Side-chain changes in a minibinder against a YkgJ family protein

The target is a YkgJ family cysteine cluster protein from the TACK group of archaea.

Target sequence: MSAPRARQEFVISDYIRVERLPGFSCIMCGECCRDRVIPLYEEDLKRLSDFRDFYEPTTELERYFTGALYKMKLREDGSCFFLDPDNKCRIYDRRPNTCRRYPFIVSDEFLLVSISCPGLVWDEESNPEQYKAPSKEISRAIGKVLGILEGEDPHD

Its binding site combines a helical surface (target E60, L61, Y64 and F65, and E137 to L146) with loop-rich stretches (target P4 to Y15, and D35 to V37). The binder has 68 residues in three helices.

Starting binder: QNMYERLAEKLKKRHGSYIAVLEFVDKEIDEYKEKLRKAQGKSDDPKMMIEHLQRLYNKALEAYKAEQ

All structures and binding effects here are inferred by computation, not observed. Each mutant is made from the template, the best design so far. Residues belong to the binder unless marked as the target's.

Mutant 1. D30 grazes target R7, while Q54 in helix 3 hydrogen-bonds to target E9. Following D30->I/Q54->G, how does binding compare with the template's?

Result: It is predicted to be far worse, with no reliable placement on the target. Glycine may cost both hydrogen bonds and helix stability, though neither change is tested alone.

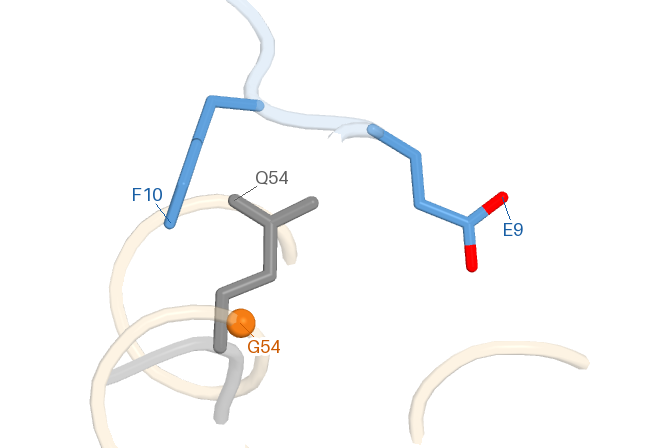
Q54->G beside target E9 and F10, with the old side chain gray, the new orange and target residues blue. Only one of the repeated predictions is pictured each time, with dashes for its possible hydrogen bonds; a bond that most other predictions lack is treated as absent in the text.

Mutant 2. R14 in helix 1 forms a salt bridge with target E60, and P46 in helix 3 brushes target D35. Would you expect R14->K/P46->I to help engagement?

Result: Yes, it should help greatly, and this becomes the template. The binder shifts, K14 keeps the bridge, and I46 rests against target D35. Added packing or a backbone freed from proline may contribute.

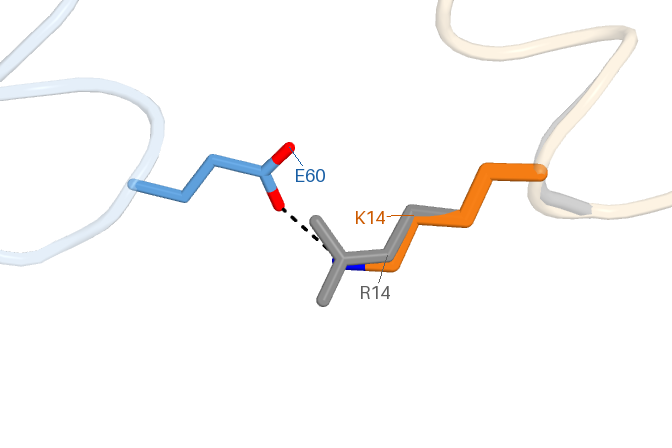
R14->K at target E60, with the old binder overlaid on the new pose.

Mutant 3. D44 in helix 3 lies near target D14 and hydrogen-bonds to target Y102, S114 and S116. Q54 now contacts target F10 and V11. Would you expect D44->N/Q54->I to loosen the hold?

Result: Yes, the predicted hold loosens sharply, and no dependable pose emerges. Isoleucine cannot replace glutamine's hydrogen bond to the target backbone, which may outweigh any relief of charge repulsion.

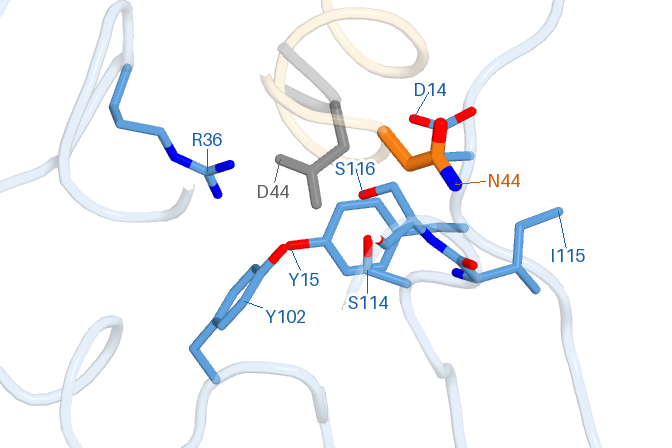
D44->N, overlaid on the earlier pose, near target D14, Y15, Y102, S114 and S116.

Mutant 4. Q1 has no lasting contact, and L7 in helix 1 lies against target Y64 and F65. What is Q1->H/L7->F likely to do to binding?

Result: Likely nothing, so the template stays. H1 skims the target's tail and F7 additionally reaches target E60 and L61, but losses elsewhere may offset this.

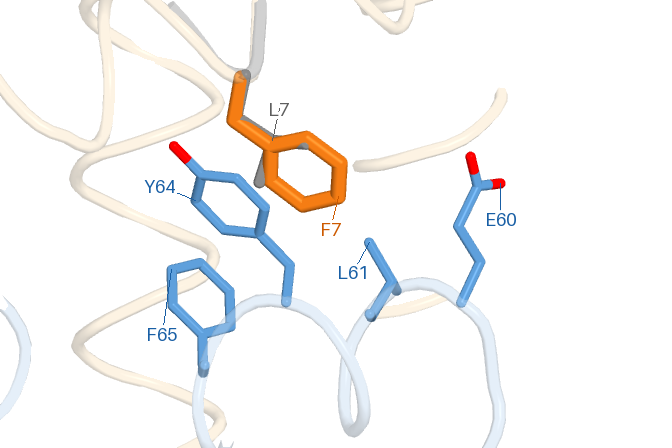
L7->F near target E60, L61, Y64 and F65, with the old binder overlaid on the new pose.

Mutant 5. A39 in helix 2 touches target D35, and Q54 bonds to the backbone of target V11. Does A39->H/Q54->Y sacrifice binding strength?

Result: Yes, much predicted strength is lost. H39 hydrogen-bonds to target D35, while Y54 lies against target R7 and E9 without the backbone bond. Either larger side chain could fit these loops poorly.

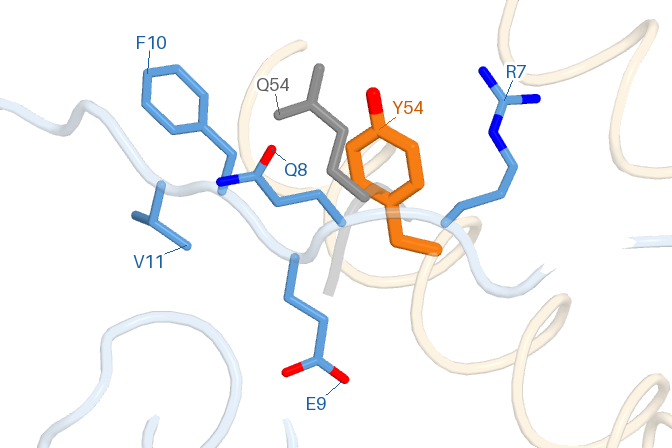
Q54->Y beside target R7 to V11.

Mutant 6. Y4 in helix 1 touches target F65, and Y57 in helix 3 bonds to the backbone of target R5. How does Y4->I/Y57->Q compare with the template?

Result: It is predicted to bind worse. I4 still touches target F65, but Q57 has no stable partner, suggesting that tyrosine's reach matters there.

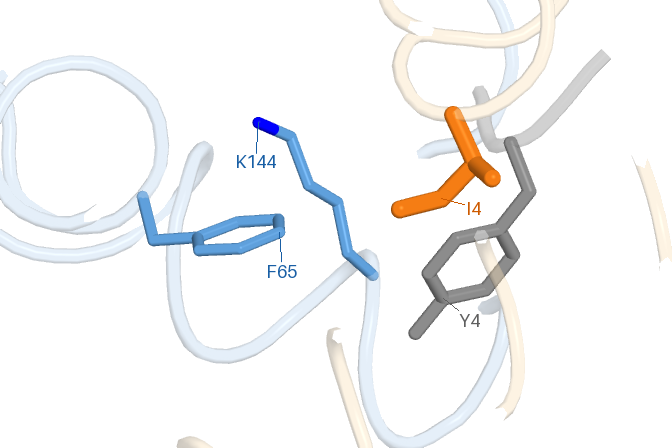
Y4->I near target F65 and K144.

Mutant 7. R6 in helix 1 grazes target Y64, and D26 in helix 2 has no regular partner. Would you expect R6->N/D26->Q to help engagement?

Result: No, modelled engagement seems unaffected, and the template stays. N6 makes no lasting contact, and Q26 hydrogen-bonds to target Q8, perhaps gaining little over bonding to water.

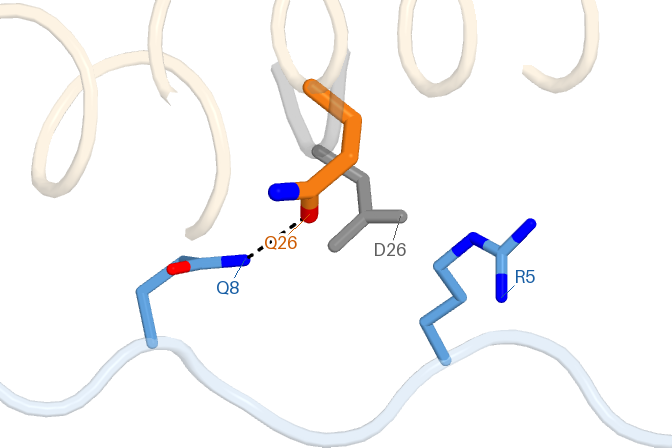
D26->Q near target R5 and Q8.

Mutant 8. L7 contacts target Y64 and F65, while E28 in helix 2 touches target L61. Would you expect L7->I/E28->D to loosen the hold?

Result: No, the predicted hold tightens, making this the template. Both residues keep their partners, but the binder shifts, bringing M3 and R6 to target E137 and K10 to target Y64. This reseating may explain the gain.

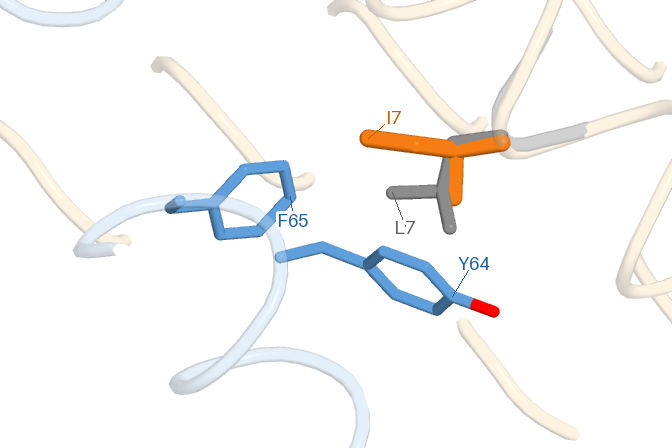
L7->I at target Y64 and F65, with the old binder overlaid on the new pose.

Mutant 9. M3 in helix 1 touches target E137, and F24 in helix 2 touches target L61. What is M3->F/F24->L likely to do to binding?

Result: Likely enhance it, and both changes join the template. F3 spans target F65, E137 and A141, L24 keeps its partner, and L11 and H15 reach target E60. The new ring may fill space between target helices, while the smaller leucine may allow a closer approach.

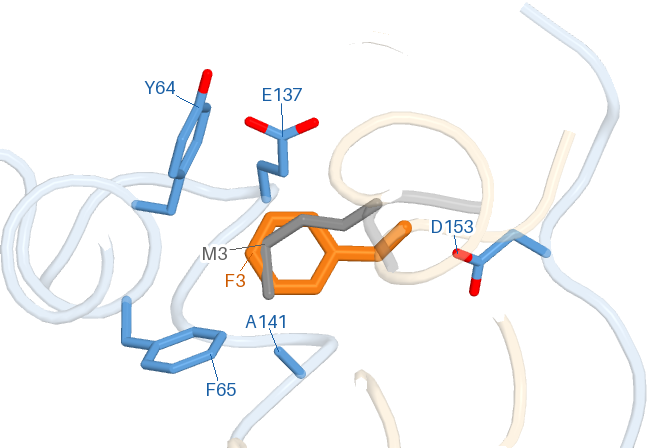
M3->F among target Y64, F65, E137 and A141.

Mutant 10. N2, ahead of helix 1, brushes target D153, while D28 bonds to target T59 and touches target L61. Does N2->D/D28->E sacrifice strength?

Result: No, predicted strength is preserved, and the template stays. D2 forms a salt bridge with target K144. E28 keeps both partners but nears the like charge of target E62, so the effects may cancel.

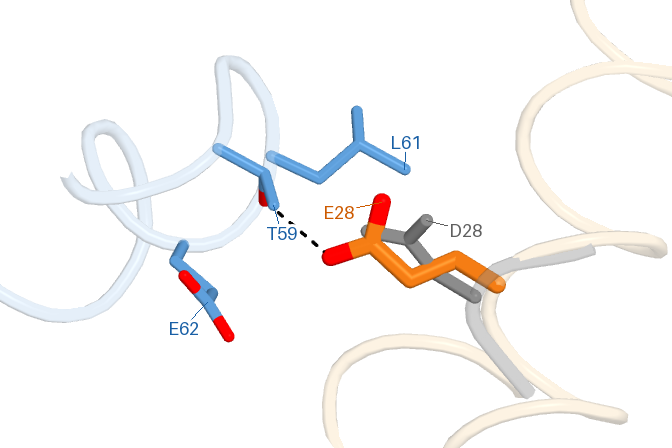
D28->E beside target T59, L61 and E62.

Mutant 11. Y4 touches target F65, and S43, in the loop before helix 3, bonds to the backbone of target D35. Following Y4->F/S43->N, how does binding compare with the template's?

Result: It is computed to be far worse. F4 touches target F65 and V145, and N43 bonds to the backbone of target R34 and D35. However, D45 loses its packing with target R36 and its bond to target V37, suggesting a disturbed loop fit.

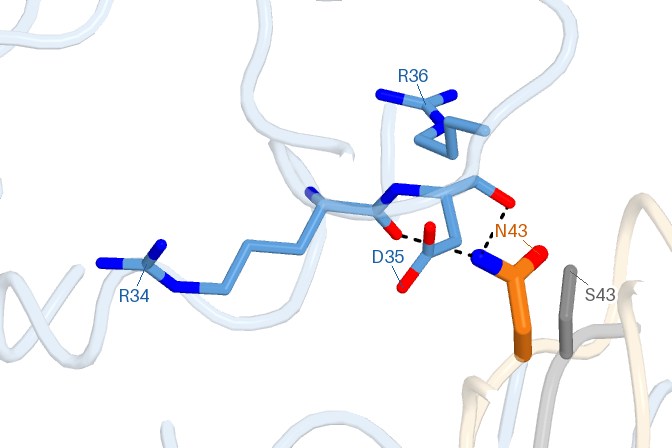
S43->N at target R34, D35 and R36.

Mutant 12. Y4 rests on target F65, and M48 in helix 3 meets target I12, I142, V145 and L146. Would you expect Y4->F/M48->F to help engagement?

Result: No, predicted engagement is about the same, and the template stays. F4 keeps its partner, while F48 meets target V11, S13, Y15 and L146. Tolerance of F4 here points to S43->N as the likelier cause of the previous loss.

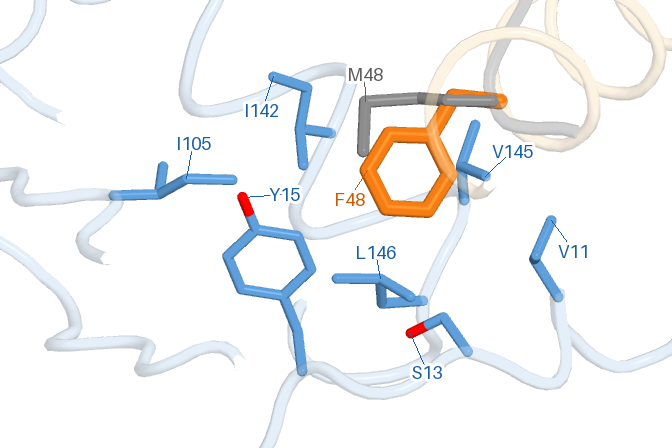
M48->F among target V11, S13, Y15, I142, V145 and L146.

Mutant 13. In helix 3, D45 pairs with target R36 and bonds to the backbone of target V37, while H52 contacts target F65, A141 and V145. Would you expect D45->F/H52->F to loosen the hold?

Result: Yes, the modelled hold loosens. Both new rings touch target F65, while F3 and Y4 lose it. Crowding there, or the loss of aspartate's polar bonds, may be responsible.

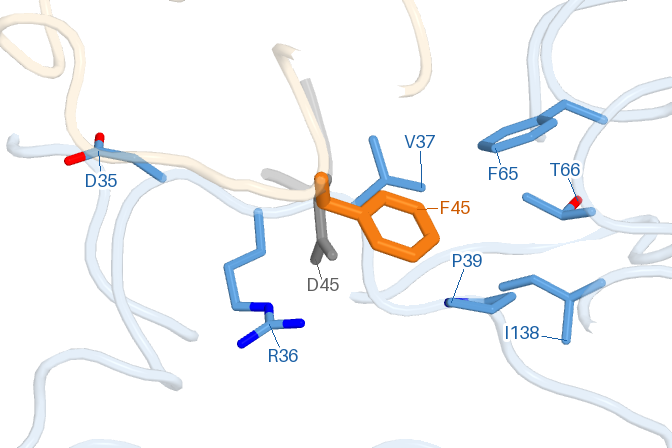
D45->F near target R36, V37, F65 and T66.

Mutant 14. R6 now forms a salt bridge with target E137, and L53 in helix 3 contacts target L61 and F65. What is R6->F/L53->V likely to do to binding?

Result: Likely diminish it. F6 finds no lasting partner, V53 retains only target F65, and L24 and V25 also lose target L61. The missing bridge and thinner packing are both plausible causes.

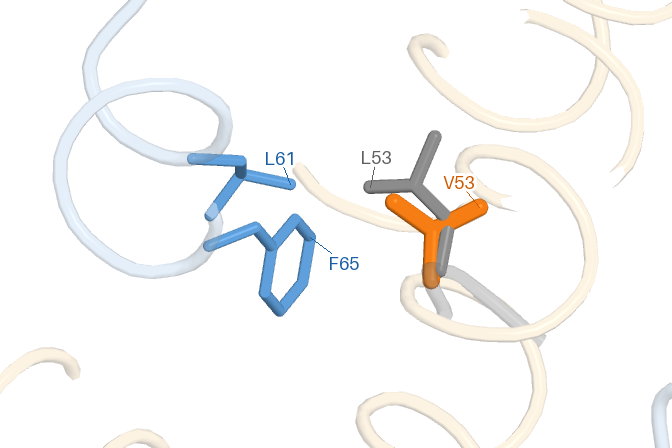
L53->V at target L61 and F65.

Mutant 15. L11 in helix 1 contacts target E60, L61 and Y64, while K33 in helix 2 sits near the like-charged target R7. Does L11->A/K33->T sacrifice strength?

Result: No, computed strength is preserved, and the template stays. A11 scarcely reaches the target, but T33 hydrogen-bonds to target Q8. That bond and reduced repulsion may compensate.

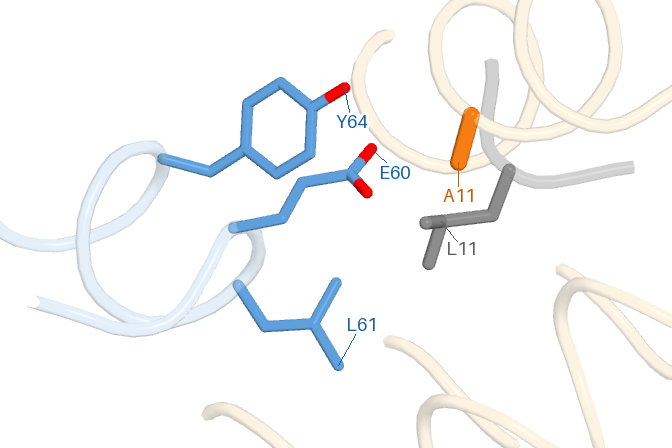
L11->A near target E60, L61 and Y64.

Mutant 16. L53 lies against target L61 and F65, and N58, further along helix 3, grazes target R7. How does L53->Q/N58->S compare with the template?

Result: It is predicted to bind far worse, with no trustworthy pose. A polar amide probably suits this hydrophobic patch poorly, though serine's part is unresolved.

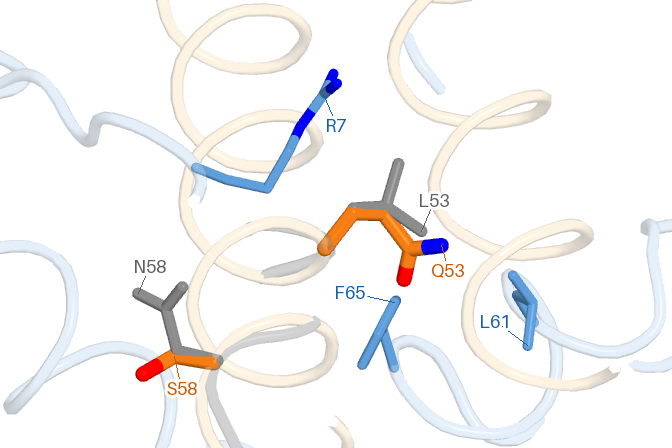
L53->Q/N58->S, overlaid on the earlier pose, near target R7, L61 and F65.

Mutant 17. H15 in helix 1 hydrogen-bonds to target E60, and A39 touches target D35. Would you expect H15->K/A39->Y to help engagement?

Result: No, it should hinder engagement severely. Without a reliable pose, contacts cannot explain why, although both mutants that enlarge A39 fare badly.

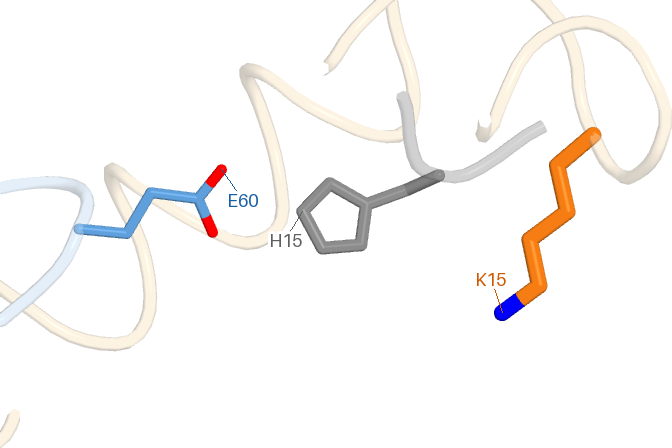
H15->K, overlaid on the earlier pose, at target E60.

The best design is mutant 9, which carries M3->F/L7->I/R14->K/F24->L/E28->D/P46->I and is predicted to bind far better than the start.

Final binder: QNFYERIAEKLKKKHGSYIAVLELVDKDIDEYKEKLRKAQGKSDDIKMMIEHLQRLYNKALEAYKAEQ

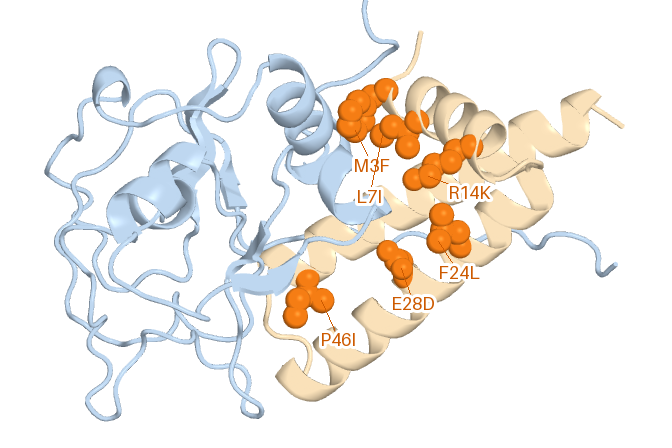
The final complex, with the target pale blue, the binder pale orange and changed side chains as orange spheres.

The predictions favor hydrophobic cover over target L61, Y64 and F65: an aromatic ring at binder position 3, and aliphatic side chains at 7, 24 and 53. Around this patch, they favor K14 and H15 facing target E60, and R6 facing target E137. Along target D35 to V37, the preferred set is a small A39 and S43, an acidic D45 and a nonpolar I46, while Q54 and Y57 supply hydrogen bonds to the target's N-terminal backbone.

Because the changes come in pairs, these individual preferences remain inferences. The predictions argue against replacing Q54, shortening L53 or making it polar, enlarging positions 39 or 43, and placing phenylalanines at 45 and 52 together. Extra polar contacts at the rim bring little predicted benefit.